Side-chain replacements in a minibinder for a CdiI immunity protein

The target is a CdiI immunity protein domain-containing protein from Micromonosporaceae, possibly represented here by a single domain.

Target sequence: MRDTGRWRDCEPDALLARWSGFVESCIRGYKGDAEDYFNDLTARDGLERAMRESALAHFPELDDLRRAVLEIDEEFRRILRTDAFPRAPMDEWWNRGIVSYAGARLVEELSQTYGINIDLV

The binder has 67 residues and three helices, and starts as: MPPWWRRRSEFLDREARLLYAELLISMIRRAVERGTWNPELRAAIEEIVARAPPEEKERVLRVLASL

Predicted complex (target, then binder):
Amino acid sequence: MRDTGRWRDCEPDALLARWSGFVESCIRGYKGDAEDYFNDLTARDGLERAMRESALAHFPELDDLRRAVLEIDEEFRRILRTDAFPRAPMDEWWNRGIVSYAGARLVEELSQTYGINIDLV
Amino acid sequence: MPPWWRRRSEFLDREARLLYAELLISMIRRAVERGTWNPELRAAIEEIVARAPPEEKERVLRVLASL
């Protein structure tokens, strides 16, 4: 089972793939609800944990990881409204912001439950 | 404040920790494939897992034992 995308031959970094896939879905218009959205954000928390881990500094792959993450972050920041959740208990920019547009489920939930209005696409 | 933030320490933290373990395993396997795996890198991973929750620790230790 080689080169077919099976779990044994999965991406070498599931967190990076999850972050990339999430950002791509946000660019197209995120289709899930708020729970799905914030659950998907946890991929970025895991990447941050790795990038801040001093014991991993011996791995040359860490520099490649940082570069890949920062490229994806730039794409996300372009569509992110910062400080949408000023009372969030987390300080990370991705956790405190919200996409400026999304599909209907996220748009309606943000408006109805949290009083946050973003564009529908 | 969204309620799901309060629940992240329960279920979502466990899922994120399992994905973090997969990241560590990926880095180990790449180092082995490149021929750069060595005792210093093993010690670095062991230091990380010594502080890790049981589910992260078990997964990574199984990989280390297979080396």

The site is mostly helical. It offers nonpolar target side chains, such as L15, A50, L56 and the loop residue F59, among charged ones, such as R18, R49 and E53. All structures and binding effects here are computed, not measured.

Each mutant is made from, and compared with, the best design so far, called the incumbent. Residues belong to the binder unless marked as the target's.

Problem 1. What does L41Y, in helix 2, do to binding?

Solution. L41Y is predicted to impair binding. Leucine rests against target H58 and F59. Tyrosine keeps both contacts and hydrogen-bonds to that histidine's backbone, but E40 loses its hydrogen bond to target H58, and R51 its salt bridge to target E53. The larger ring may unsettle its neighbours.

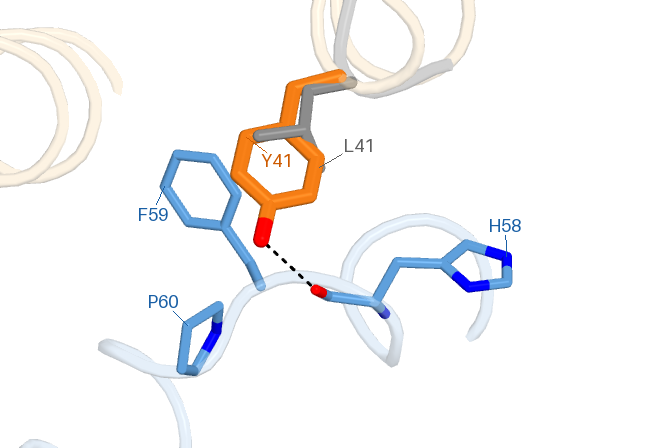
L41Y beside target H58, F59 and P60, with the old side chain gray, the new one orange and target residues blue. Throughout, dashed lines are the polar contacts of just the one model drawn; the discussion ignores those that don't recur across predictions.

Problem 2. How does E15Y, in helix 1, fare?

Solution. This replacement is predicted to impair binding. It removes a salt bridge to target R18, a plausible cost, but the mutant cannot be placed reliably, so the tyrosine's contacts are unknown.

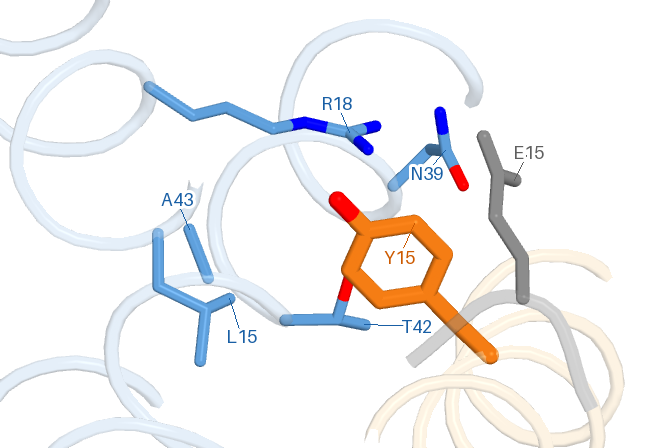
E15Y laid onto the earlier design's pose, near target R18, N39 and T42.

Problem 3. What follows from W4R in the opening loop, with R17N and L19S in helix 1?

Solution. Together they are predicted to impair binding. W4 lies against target F38 and Y114, whereas arginine finds no lasting partner. Serine trades L19's packing on target L15 and R18 for a backbone hydrogen bond with target C10, and position 17 stays marginal. The binder shifts, and Y20 loses its packing. Lost nonpolar contact is a likely cause, though no replacement can be singled out.

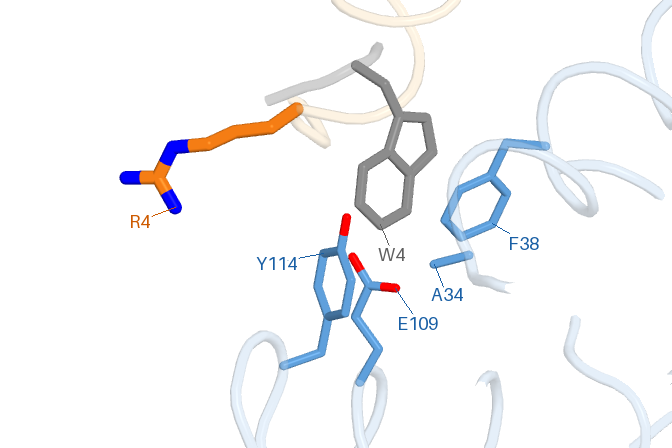
W4R with target A34, F38, E109 and Y114.

Problem 4. What is the effect of Y20V, in helix 1?

Solution. Y20V is predicted to impair binding severely. Tyrosine covers target G46, R49 and A50, where the small glycine and alanine plausibly leave room for a broad ring. Valine is probably too short to fill that space, although no dependable pose emerges to show it.

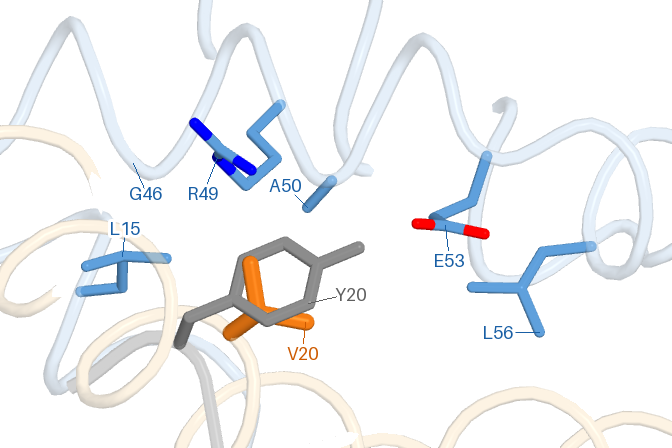
Y20V with target G46, R49, A50 and their neighbours.

Problem 5. Does E40G, in helix 2, change anything?

Solution. Predicted binding is essentially unchanged, and the incumbent stays. Glycine gives up the hydrogen bond to target H58 and makes no stable contact, suggesting that this bond is worth little.

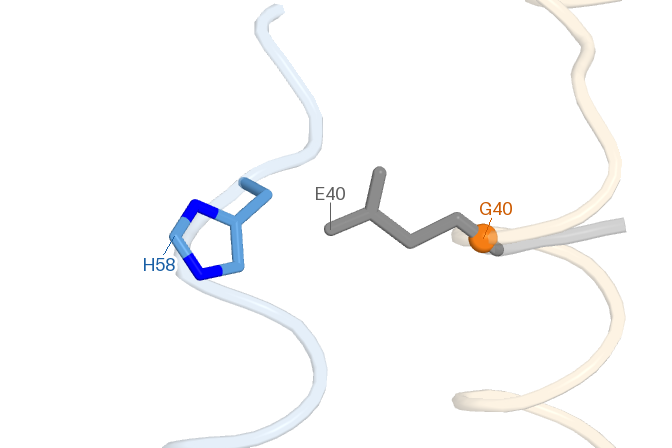
E40G beside target H58.

Problem 6. What happens with I45M, also in helix 2?

Solution. I45M is predicted to improve binding, and this mutant becomes the incumbent. Isoleucine sits against target F59, while methionine only grazes target L56. A flexible, unbranched side chain may suit the helix better, but the contacts do not explain the gain.

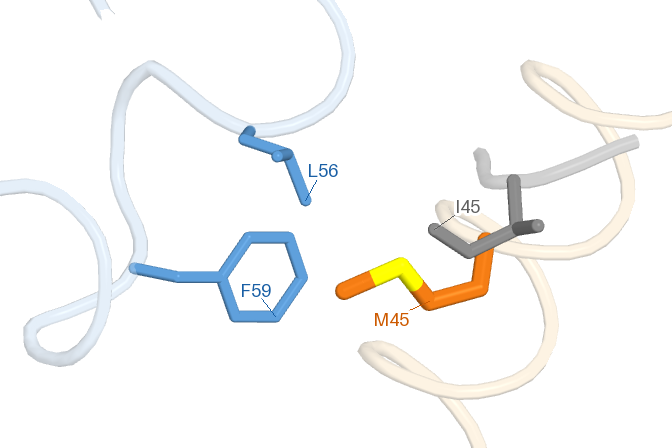
I45M with target L56 and F59.

Problem 7. How do L12S and Y20E in helix 1 combine with M45V in helix 2?

Solution. The set is predicted to impair binding greatly. Serine loses L12's contacts with target N39 and T42. Glutamate gives up Y20's hold on target R49 and A50 and brings a like charge near target E53. Valine reaches target F59, and the binder shifts. Lost packing and repulsion may both contribute.

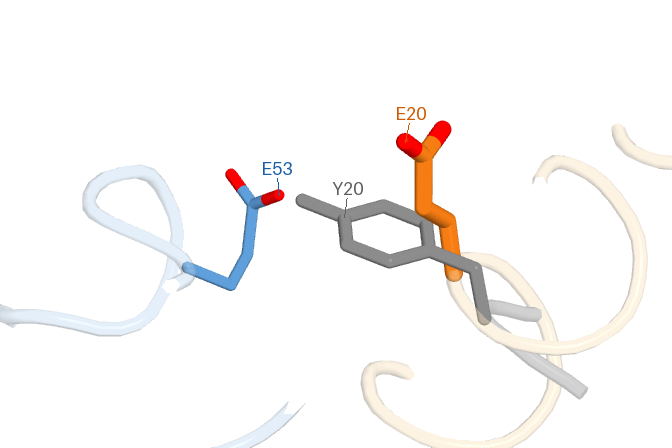
Y20E near target E53, with the old binder laid onto the new pose.

Problem 8. What comes of R6G in the opening loop, with E15R and S26D in helix 1?

Solution. These replacements are predicted to improve binding, and all three join I45M in the incumbent. Position 6 has no steady contact before or after. R15 gives up the salt bridge to target R18 but lies along target N39 and T42, hydrogen-bonding to the backbone of the first and to the second. D26 bonds to the backbone of target A14, where serine only skims the nearby loop. The new bonds apparently outweigh the like charges at target R18 and D13, though this mutant cannot apportion the credit.

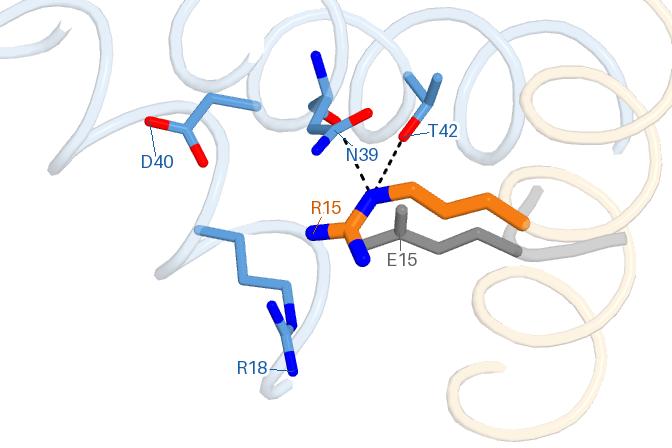
E15R with target R18, N39, D40 and T42, the old binder laid onto the new pose.

Problem 9. How does L41Y behave in this background?

Solution. Here it is predicted to impair binding sharply. Tyrosine keeps target F59 but loses target H58. M27 and W37 also come off target F59, and L24 off target L56, so the ring seems to disrupt a shared nonpolar cluster.

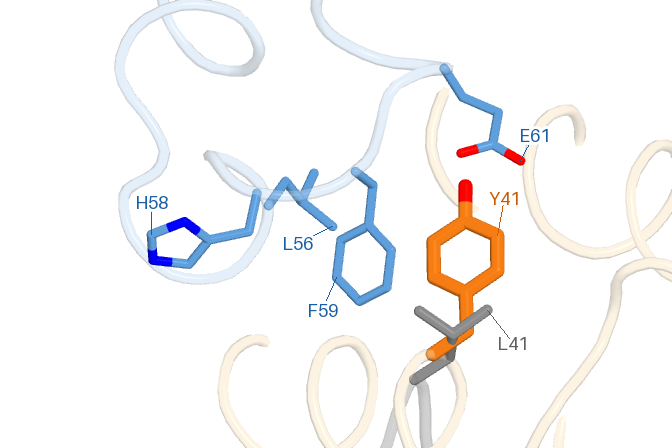
L41Y with target L56, H58, F59 and E61.

Problem 10. What do R7Y and A31M in helix 1 do alongside I48A in helix 2?

Solution. They are predicted to impair binding heavily. In the incumbent, R7 has no lasting contact and A31 merely brushes target F59, while I48 nestles against target E53, A55 and L56. Shortening I48 is a natural suspect, but with three changes and no trustworthy pose, that remains a guess.

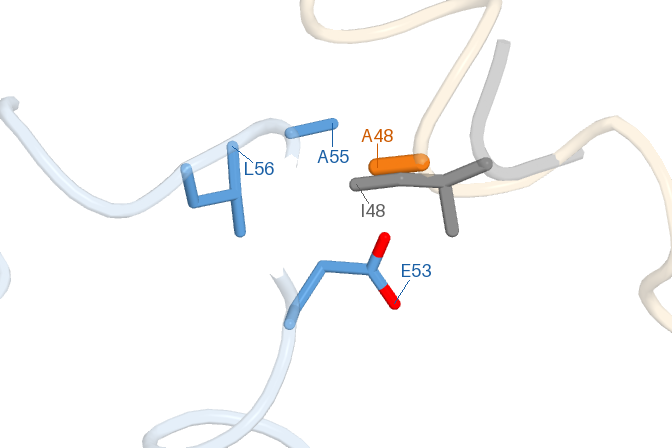
I48A with target E53, A55 and L56.

Problem 11. What results from Y20K?

Solution. Lysine is predicted to impair binding by a wide margin. It forms a salt bridge with target E53 in place of the ring's packing on target R49 and A50. The binder moves, and E56 loses its bridge to target R49. A new charge pair appears to be a poor substitute for the ring.

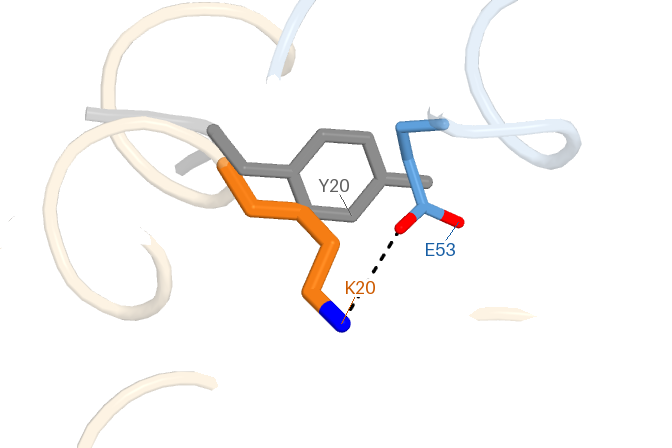
Y20K near target E53, with the old binder laid onto the new pose.

Problem 12. How does L41F compare with the incumbent?

Solution. L41F is predicted to impair binding strongly. Phenylalanine leaves target H58 and meets target L56, F59 and E61. The pose shifts, and R15 parts from target N39. Since tyrosine also fares poorly, aromatic bulk is a likelier problem than the hydroxyl.

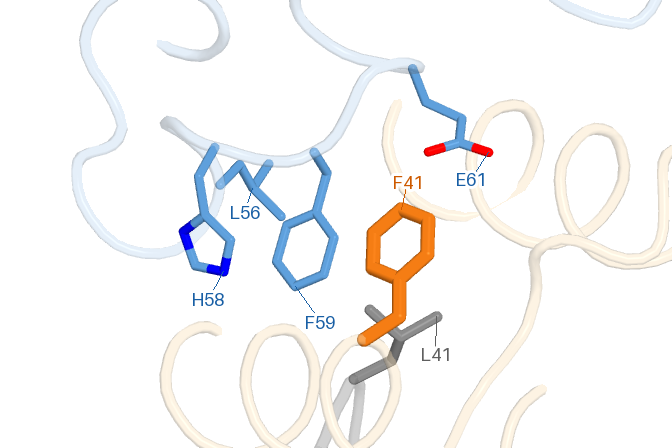
L41F with target L56, H58, F59 and E61.

Problem 13. What does M1R do at the binder's N terminus?

Solution. It is predicted to impair binding. Methionine hardly reaches target Y114, while arginine packs there and hydrogen-bonds to the backbone of target Q112 and T113. However, R15 loses its hydrogen bonds and L12 leaves target T42, so the gain at the tip may come at helix 1's expense.

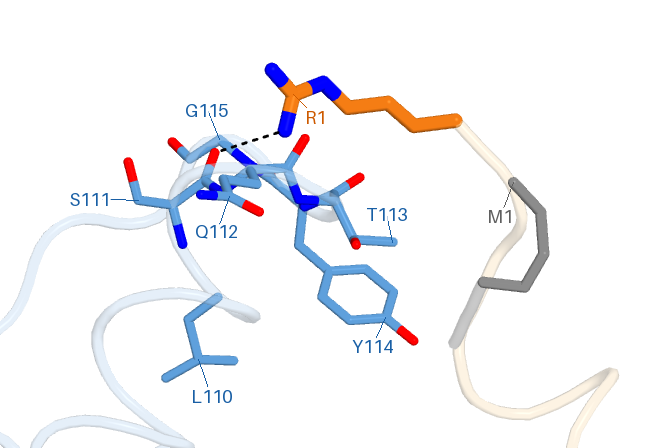
M1R near target Q112, T113 and Y114, with the old binder laid onto the new pose.

Problem 14. What is the outcome of E22W, in helix 1?

Solution. Tryptophan is predicted to impair binding greatly. Glutamate makes only glancing contact with target R18, whereas the new ring settles on target C10. The binder shifts, and L12 and R15 lose their packing on target T42, which probably costs more than the ring adds.

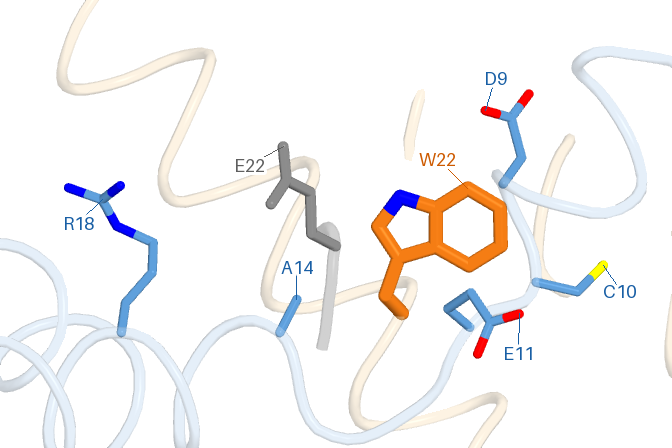
E22W with target C10, R18 and nearby residues.

Problem 15. How does a mutant with P3L in the opening loop, A16H in helix 1 and A44D in helix 2 fare?

Solution. The combination is predicted to impair binding. L3 adds only a faint touch on target Y114. H16 packs against target T42 and D45, which alanine scarcely reaches, and bonds to the threonine's backbone. D44 exchanges packing on target A55 and H58 for a hydrogen bond to the latter. Meanwhile R15 loses target T42, perhaps displaced by H16, though the effects cannot be separated.

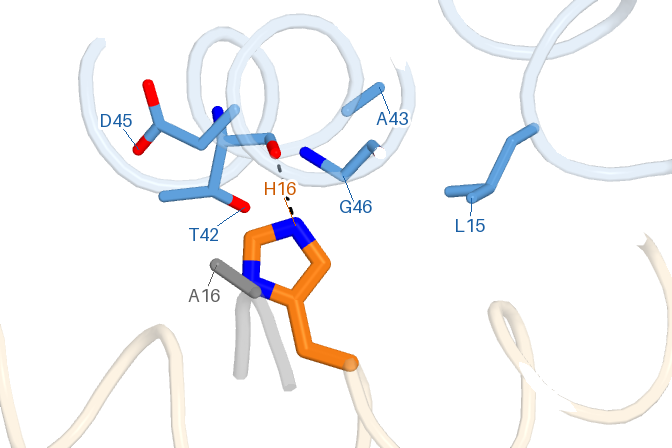
A16H with target T42, D45, G46 and their neighbours.

Problem 16. What happens with R15Q?

Solution. Glutamine is predicted to impair binding. It keeps none of arginine's contacts with target N39 and T42, and the pose shifts. Removing the like charge near target R18 evidently does not compensate, which suggests that arginine's reach and hydrogen bonding matter in their own right.

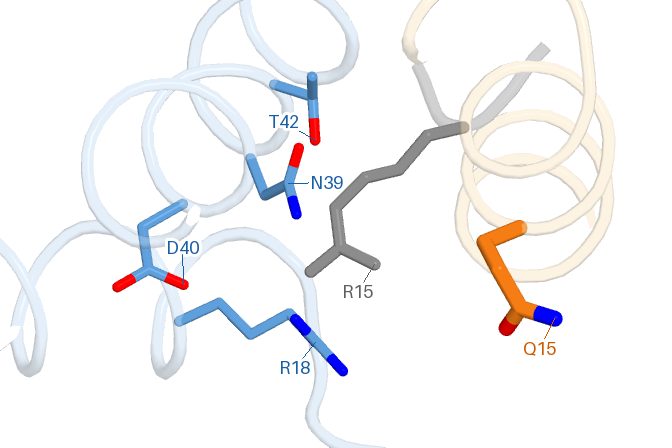
R15Q with target R18, N39, D40 and T42.

Problem 17. What do R15Y, A16N and E33Y, all in helix 1, do together?

Solution. They are predicted to impair binding severely. The binder adopts a different pose. Y15 abandons target N39 and T42 for target C10, E11, P12, A50 and L56. N16 bonds to target E11, and position 33, previously free, meets target P89. These contacts appear not to repay the loss of the original arrangement.

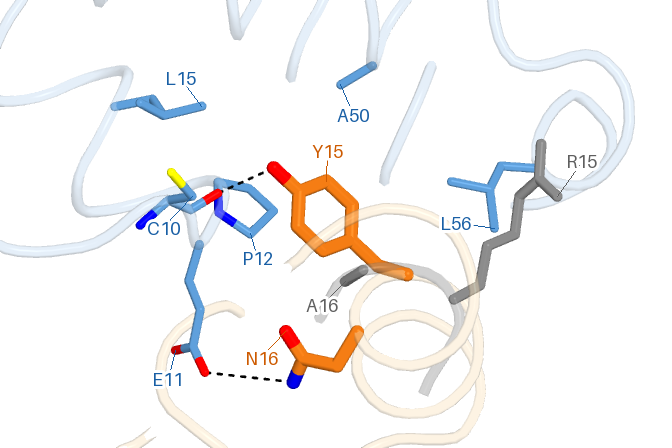
R15Y and A16N near target C10, E11, P12, A50 and L56, with the old binder laid onto the new pose.

Problem 18. What follows from L19K and Y20R in helix 1, with R51A in helix 2?

Solution. This set is predicted to impair binding greatly. It puts charges where L19 packs on target L15, R18 and T42 and Y20 on target R49 and A50, and it removes R51's bridge to target E53. Repulsion from the target's arginines is plausible, but there is no reliable pose to confirm it.

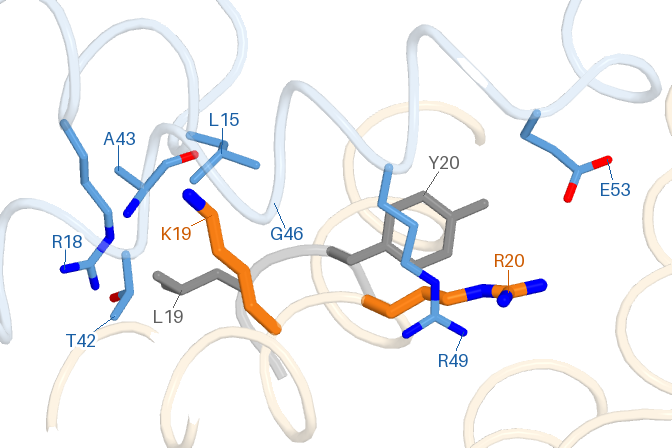
L19K and Y20R laid onto the earlier design's pose, near target L15, R18, T42 and R49.

The best design overall carries R6G, E15R, S26D and I45M, and is predicted to bind far better than the start.

Final sequence: MPPWWGRRSEFLDRRARLLYAELLIDMIRRAVERGTWNPELRAAMEEIVARAPPEEKERVLRVLASL

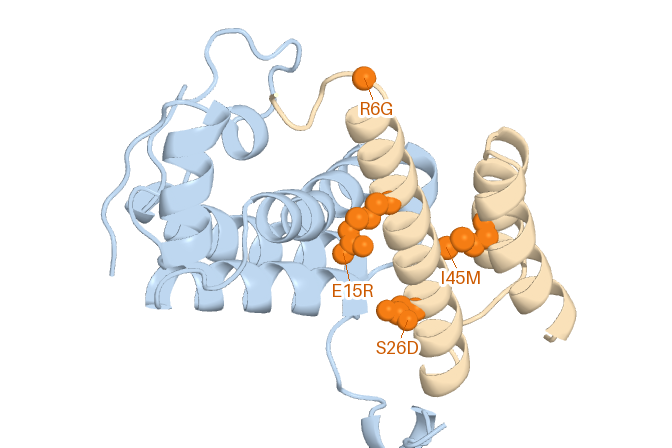
The final complex, with the target pale blue, the binder pale orange and side chains that differ from the start as orange spheres.

Along helix 1, the predictions favor tyrosine at position 20 over target R49 and A50, and arginine at 15 reaching target N39 and T42. Leucines at 12, 19 and 23 supply nonpolar packing, and D26 bonds to the target's backbone, though none of these four is tested alone.

Around target A55, L56, H58 and F59, the favored design has a nonpolar cluster of L24, M27, W37, L41, A44, M45 and I48. Leucine is preferred to an aromatic ring at 41, and methionine to isoleucine at 45, where it meets target F59 in the final model. R51 and E56 add salt bridges to target E53 and R49, while E40's hydrogen bond seems dispensable.

The predictions disfavor small or charged residues at 20, aromatic rings at 15, 22 and 41, and new peripheral contacts that draw helix 1 away from target N39 and T42.